# Side-chain substitutions in a nanobody designed against a HicA family toxin

The target is a type II toxin-antitoxin system HicA family toxin from Anaerolineae.

Target sequence: MQRVKPRALVRALEKAGFVQQAQRGSHLRLWREADHCLVIVPLHQGRDIPTGTLRSILRDAHISPDEFAALLQK

Starting nanobody, numbered sequentially along the chain: EVQLVESGGGLVQAGGSLRLSCAASGFISDSSNNYWYRQAPGKEREWVAAIYPNGFILYADSVKGRFTISRDNSKNTVYLQMNSLKPEDTAVYYCNVKSRDYGPRYQPYWGQGTQVTVSS

Computed backbone of the complex, before any changes:
Amino acid sequence: MQRVKPRALVRALEKAGFVQQAQRGSHLRLWREADHCLVIVPLHQGRDIPTGTLRSILRDAHISPDEFAALLQK
Amino acid sequence: EVQLVESGGGLVQAGGSLRLSCAASGFISDSSNNYWYRQAPGKEREWVAAIYPNGFILYADSVKGRFTISRDNSKNTVYLQMNSLKPEDTAVYYCNVKSRDYGPRYQPYWGQGTQVTVSS
Repeated sequence: MQRVKPRALVRALEKAGFVQQAQRGSHLRLWREADHCLVIVPLHQGRDIPTGTLRSILRDAHISPDEFAALLQK
Repeated sequence: EVQLVESGGGLVQAGGSLRLSCAASGFISDSSNNYWYRQAPGKEREWVAAIYPNGFILYADSVKGRFTISRDNSKNTVYLQMNSLKPEDTAVYYCNVKSRDYGPRYQPYWGQGTQVTVSS
């Protein structure tokens, strides 16, 4: 699993149909209407998302590793 | 409950083309995520292509430029146009729909698969 900053993860999730809904402190809520999927992304400025947290977010979002790698590209 | 049926597979020579279809028995809206996966013998299932509710389309690097995913909501059908086929594209191809379901849990729907065999 590659290292990913919060902004890159949020961008990838938005490409996959998630919409930013709300932020509580350092945590951003994103919602995908298609499957009523909620994910929460930690927004610790300048830091990579912990690998375990990233894996959990992608699992909850039903995004495979190969799909995620493609979403990260322009 | 949605049932998915893939069709359009077969035997084709390298360089040839096939068009796969994934017909759904239930409602597929433009708010559904639609995917194609494939599984070669002895390998894990791998993602091939996605079309998202916002119309965004992605491809795995191994098929980019050769495969095209599309959706026809009036026919409740998702397509995969496969051009310039190579022997390494040989696999069972599966469609997958991630659609809204009532309740707190996501429920993916999978088809039974269609065999694509590419000979050299």

All structures and binding outcomes here are computed, and none has been checked by experiment.

## 1. Round 1: S31->L

With S31->L in the binder's CDR1, the design ranks about level with the starting sequence. Leucine replaces a small polar side chain with a larger hydrophobic one, but neither version settles into a reliable position on the target, so there are no contacts to compare. The starting sequence remains the reference, the leading design from which each new variant is made and against which it is judged.

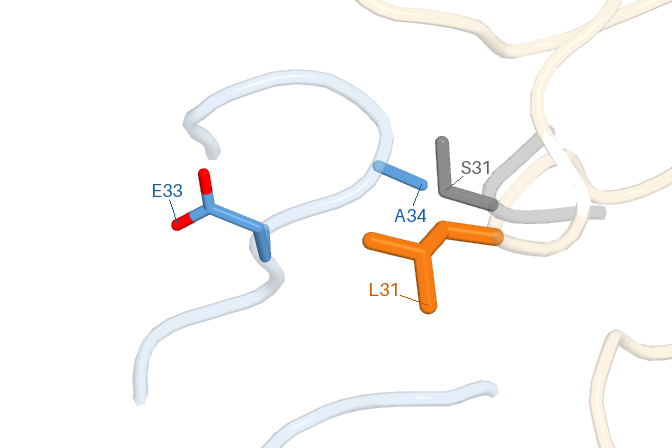
S31->L is shown near target E33 and A34, with the old side chain in gray, the new one in orange and the target's residues in blue. Here and below, any dashes link polar atoms that lie close in one sampled model; the text goes by what most predictions agree on, which may be fewer bonds.

## 2. Round 2: N33->I + Y106->P

Predicted affinity is higher with N33->I + Y106->P, in CDR1 and CDR3 respectively. The model now places the binder with confidence: its I33 lies against target R32 and A34, and its P106 rests on target D35.

Isoleucine offers a nonpolar surface suited to an alanine and to the aliphatic stem of an arginine, while proline restricts the backbone and may steady CDR3. Either could account for the gain, since they arrive together. Both are carried into the new reference.

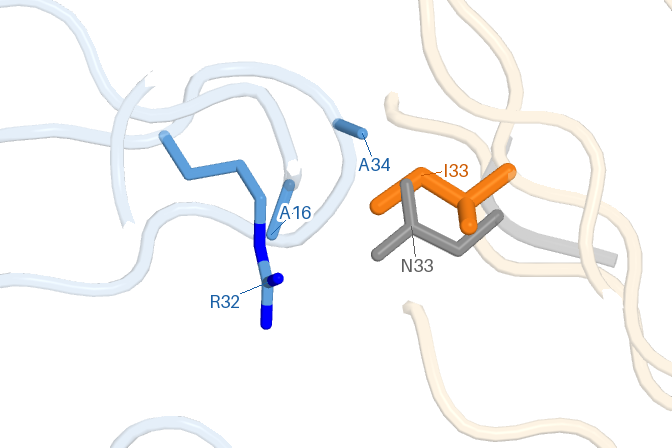
N33->I is shown with target A16, R32 and A34.

## 3. Round 3: P106->L

The CDR3 substitution P106->L ranks worse. In the reference, the proline ring sits against D35 in a target loop; with leucine, the binder's placement becomes uncertain. Both residues are nonpolar, so hydrophobicity alone does not seem sufficient here. The compact shape or backbone constraint of proline probably matters, and P106 stays.

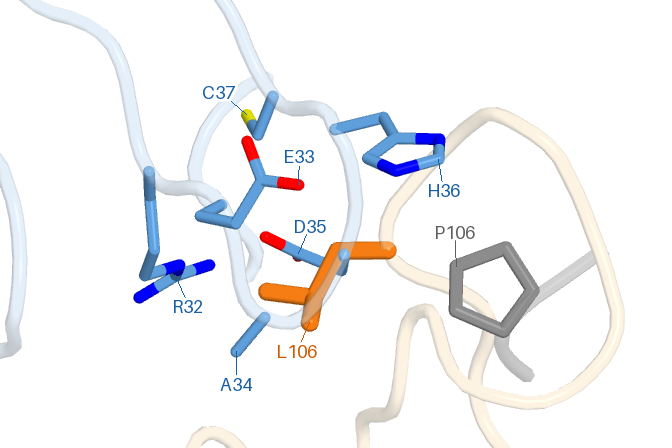
P106->L is shown with target residues R32 through C37, the variant laid onto the earlier design's pose.

## 4. Round 4: L58->M

L58->M, in CDR2, lowers predicted affinity. The binder's leucine contacts A70 and L71 on a target helix, and methionine reaches the same pair, so the contacts do not explain the decline. A longer, more flexible side chain may fit less comfortably beside the helix. The reference is unchanged.

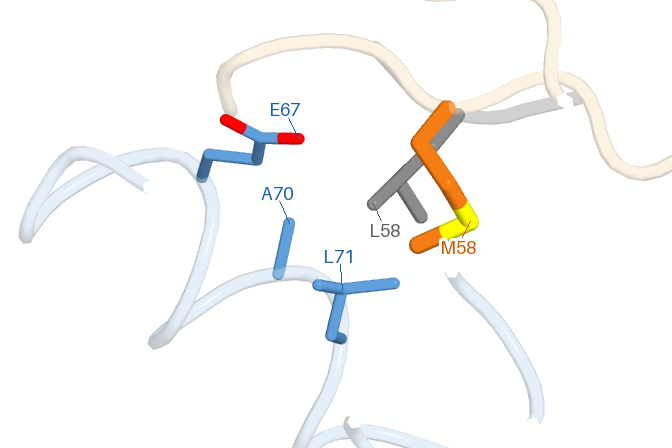
L58->M is shown with target E67, A70 and L71.

## 5. Round 5: Y52->W

The design ranks far worse after Y52->W in CDR2. The binder's tyrosine lies between two target helices, touching A16 on one and L71 on the other, and it forms a hydrogen bond with target E67. With tryptophan, no dependable binding arrangement emerges.

Tryptophan is still aromatic, but it is bulkier and carries its hydrogen-bond donor in a different place. The site appears to need the particular size and polar tip of tyrosine, which is retained.

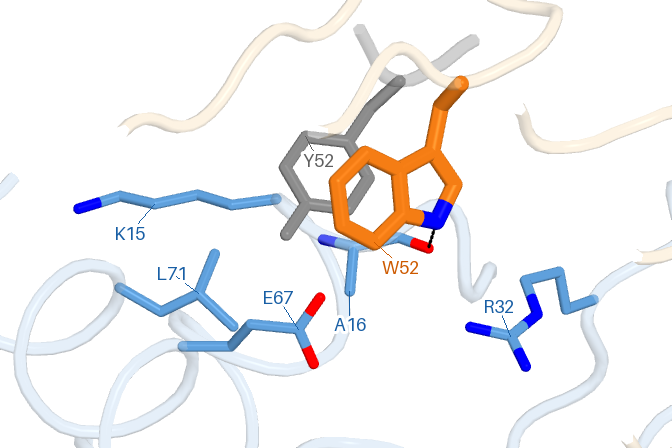
Y52->W is shown with target K15, A16, R32, E67 and L71.

## 6. Round 6: F56->Y

F56->Y, also in CDR2, leaves predicted affinity essentially unchanged. Both rings lie against target K15, whose long aliphatic segment makes a reasonable partner for an aromatic face. The added hydroxyl gains no new interaction, which suggests that the ring provides what is useful here. The reference keeps F56.

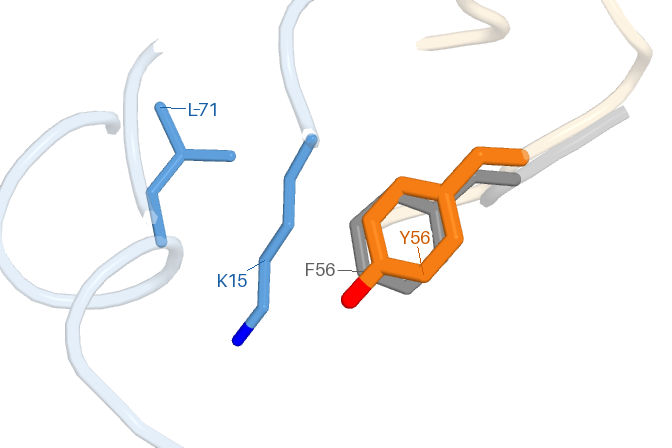
F56->Y is shown with target K15 and L71.

## 7. Round 7: G103->R

Predicted affinity is lower with G103->R in CDR3. Glycine only grazes target H36, and arginine finds no consistent partner on the target. So small a contact is unlikely to explain the result by itself. Glycine permits backbone conformations that other residues disfavor, and the loop may rely on that freedom. The substitution is dropped.

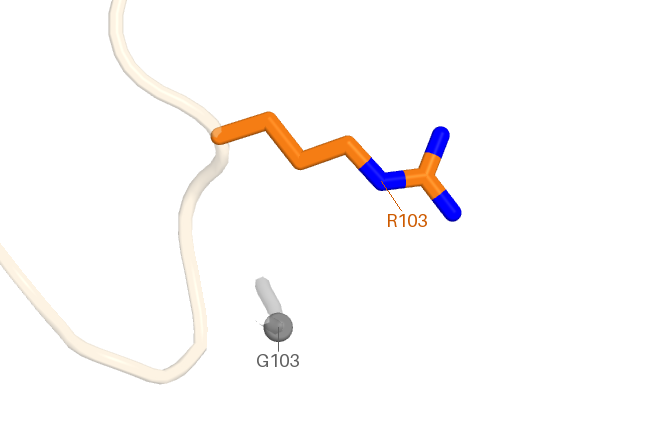
G103->R is shown with the old binder laid onto the new pose, and no target residue is close enough to be drawn.

## 8. Round 8: R100->A

The CDR3 variant R100->A ranks about the same as the reference. The binder's arginine contacts target E33 and H36, makes a salt bridge with E33, and forms a backbone-to-backbone hydrogen bond with target A34. Alanine gives up the E33 interactions but preserves the backbone bond and the H36 contact. Elsewhere, binder K98 comes close to the similarly charged target R32.

The salt bridge therefore seems dispensable in this design, perhaps because the main chain does much of the work at this position. With no gain from alanine, R100 stays.

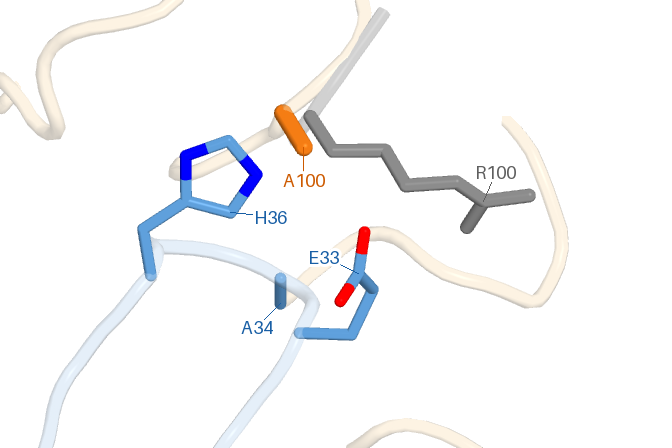
R100->A is shown with target E33, A34 and H36.

## 9. Round 9: Y59->R + S99->K

Combining Y59->R + S99->K, in CDR2 and CDR3, gives a design that ranks worse. Beforehand, binder Y59 makes marginal contact with target A70, and binder S99 forms a backbone-to-backbone hydrogen bond with target A34. Afterward, the complex cannot be modelled reliably.

Both substitutions introduce long, positively charged side chains, one of them where the two backbones approach closely. Their separate effects cannot be told apart, and neither is kept.

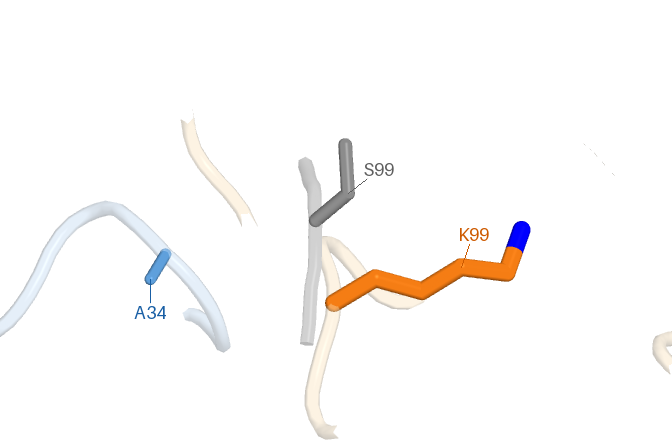
S99->K is shown with target A34.

## 10. Round 10: L58->R

Predicted affinity is much lower with L58->R in CDR2. Leucine's contacts with target A70 and L71 give way to a binder with no well-defined position. Although the same target helix carries the acidic D66 and E67, the surface that position 58 touches is nonpolar and is probably a poor setting for a large charged group. Both longer side chains tried here fall behind leucine, which remains in the reference.

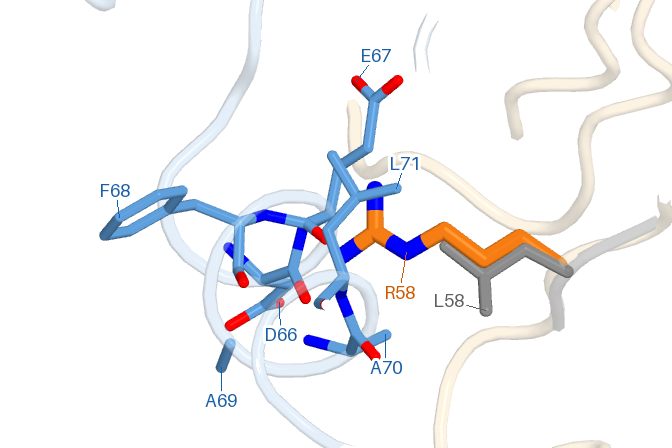
L58->R is shown with target residues D66 through L71, the variant laid onto the earlier design's pose.

## 11. Round 11: K98->R

K98->R, at the base of CDR3, ranks better. Lysine touches target D35 and H62. Arginine maintains both contacts and adds a salt bridge with D35 and a hydrogen bond to H62.

The charge is the same, so the benefit likely comes from geometry: the flat guanidinium group has several donors and can engage two partners at once. It also lies near the positive target R32, but any repulsion appears to be outweighed. This variant becomes the reference.

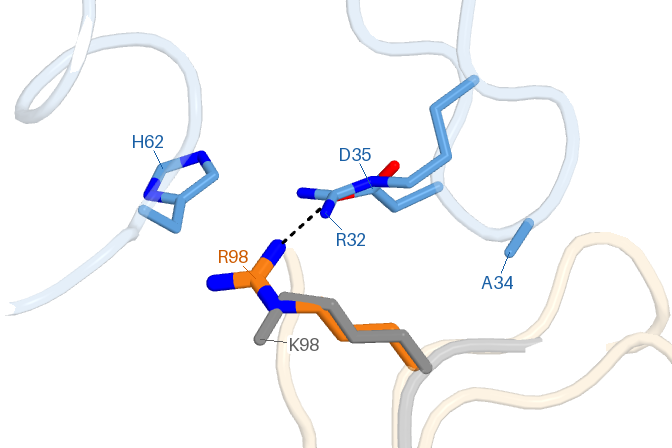
K98->R is shown with target R32, A34, D35 and H62.

## 12. Round 12: Y35->F + S99->N

With Y35->F + S99->N, in CDR1 and CDR3, predicted affinity is lower. Binder Y35 lies against target E67 and forms a hydrogen bond with it, whereas phenylalanine, lacking the hydroxyl, only brushes that residue. At binder position 99, the backbone hydrogen bond with target A34 gives way to a faint contact.

Binder N54 gains a hydrogen bond to the backbone of target E14, which evidently does not compensate. Either loss could be responsible, and both substitutions are discarded.

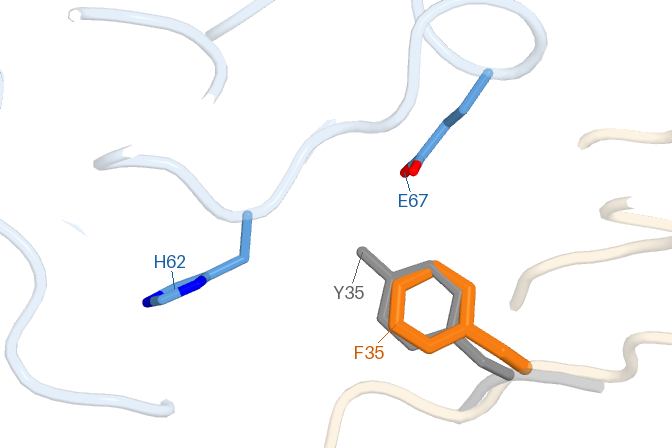
Y35->F is shown with target H62 and E67.

## 13. Round 13: S99->Q

On its own, S99->Q in CDR3 ranks worse. Serine's backbone hydrogen bond with target A34 disappears, leaving glutamine in light contact with A34 and D35. The neighboring binder R100 also loses its salt bridge with target E33.

Since removing that salt bridge has little effect in round 8, the likelier cause is a shift in how this stretch of CDR3 meets the target loop. A larger side chain may hinder their close approach. S99 is retained.

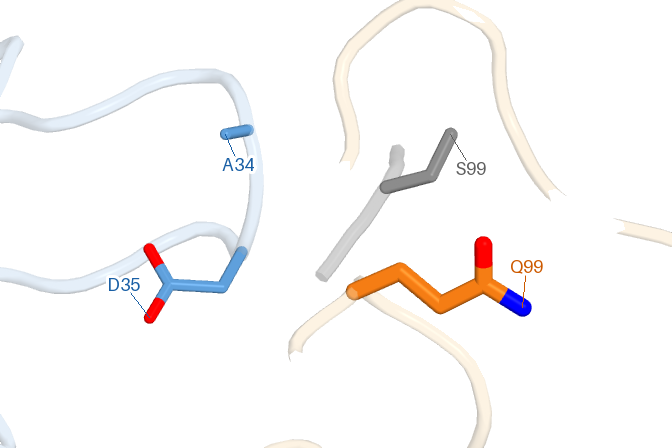
S99->Q is shown with target A34 and D35.

## 14. Round 14: S31->N

Predicted affinity is higher after S31->N in CDR1. Serine and asparagine each make only glancing contact with target A34, while the nearby binder I33 exchanges its contact with A34 for one with target D35.

These contacts give no clear reason for the gain, though a small repositioning of CDR1 is possible. The leucine of round 1 offers little comparison, because that design has no settled placement. N31 joins the reference.

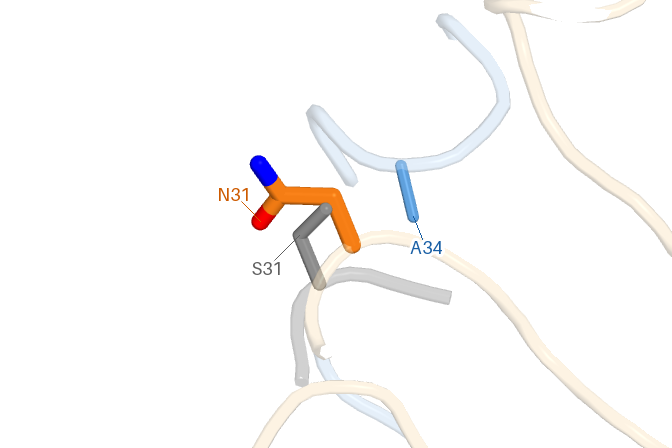
S31->N is shown with target A34.

## 15. Round 15: S99->Q

Applied to the reference that now carries N31, S99->Q ranks far worse. This time serine itself only skims target A34 and D35, and glutamine does the same. The differences lie elsewhere: binder I33 moves from target D35 back to A34, and binder R100 no longer rests against A34.

A lost hydrogen bond at position 99 thus cannot be the whole explanation. Every variant with a larger residue here ranks worse, consistent with extra bulk disturbing the neighboring contacts, although only glutamine is tested alone. Serine stays.

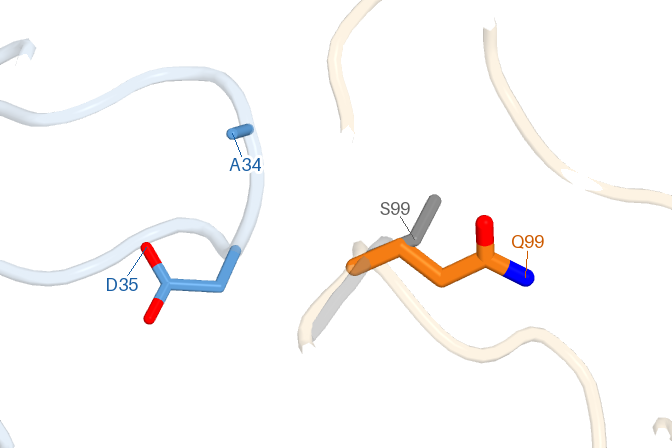
S99->Q is shown with target A34 and D35.

## 16. Round 16: L58->A

L58->A, in CDR2, ranks better. Leucine lies against target A70 and L71, whereas alanine retains only a light touch on A70, so the improvement comes with less contact at this position.

Taken with the poorer methionine and arginine variants, this suggests that space beside the target helix is limited. A small side chain may let the surrounding binder surface settle more favorably, although the contacts do not show this directly. A58 is carried forward.

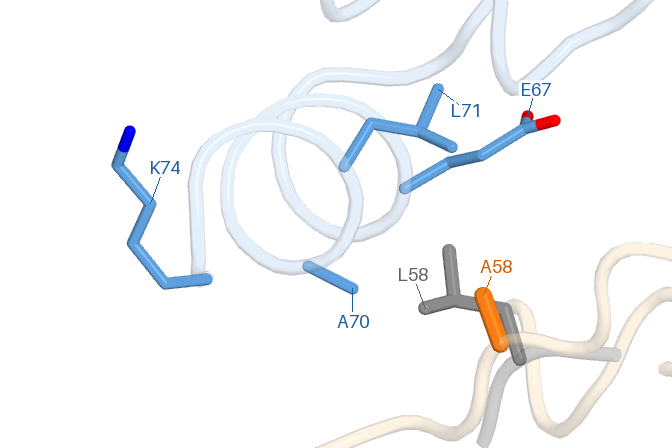
L58->A is shown with target E67, A70, L71 and K74.

## 17. Round 17: Y52->V

Predicted affinity is far lower with Y52->V in CDR2. In the reference, tyrosine contacts target K15, A16, E67 and L71 and forms a hydrogen bond with E67. With valine, the model no longer places the binder with any certainty.

Valine is probably too short to span the two helices, and it has no side-chain donor for the glutamate. Since the larger tryptophan also fares much worse, the site seems closely matched to tyrosine. The reference stands.

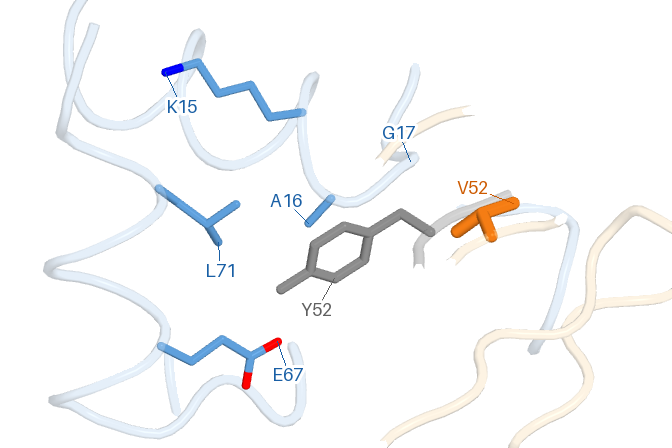
Y52->V is shown with target K15, A16, G17, E67 and L71, the variant laid onto the earlier design's pose.

## The final design

The best design overall is the round 16 variant, which carries S31->N + N33->I + L58->A + K98->R + Y106->P. It ranks far better than the starting nanobody, and its interface is predicted with confidence.

Final sequence: EVQLVESGGGLVQAGGSLRLSCAASGFISDNSINYWYRQAPGKEREWVAAIYPNGFIAYADSVKGRFTISRDNSKNTVYLQMNSLKPEDTAVYYCNVRSRDYGPRPQPYWGQGTQVTVSS

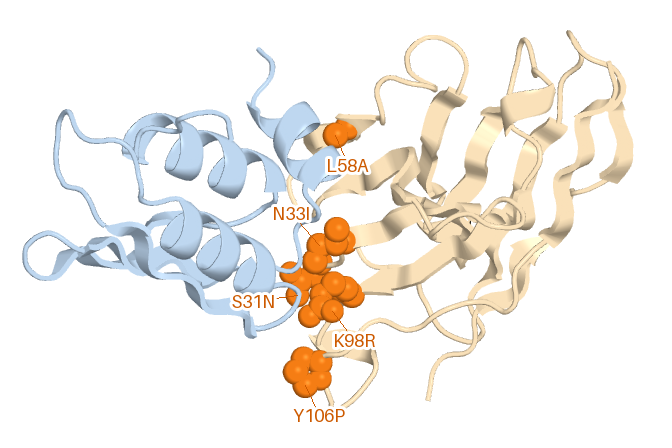
The whole final complex is shown with the target in pale blue, the binder in pale orange and the side chains that differ from the start as orange spheres.

## What the predictions favor for this target

Against the target's two helices, the predictions favor aromatic residues, with hydroxyls positioned to reach E67. Binder Y52 is especially sensitive to replacement, and binder Y35 also bonds to this glutamate, though its contribution is not isolated. Binder F56 covers target K15 and L71, and tyrosine serves about equally well there. Framework W47 lies against target D66, E67 and A70, while binder N54 bonds to the backbone of target E14 and K15. Binder position 58 does best with a small side chain.

Around target R32 to H36, close fit and well-placed polar groups are favored. Arginine at binder position 98 links target D35 and H62 better than lysine does. Binder R100 bonds through its backbone to target A34 and through further interactions to E33 and H36, although alanine is tolerated when tested. Binder I33 supplies a nonpolar surface for target R32 and D35, and P53 touches A34. In the final model, binder N31 also forms a hydrogen bond with the backbone of target A34. Within CDR3, serine is preferred at 99, glycine at 103 and proline at 106.

The predictions disfavor making binder position 52 larger or smaller, adding bulk at 58 or 99, and exchanging the CDR3 glycine or proline for a long side chain. Added positive charge brings no benefit where it is tried, whereas reshaping an existing charge to meet specific partners raises predicted affinity.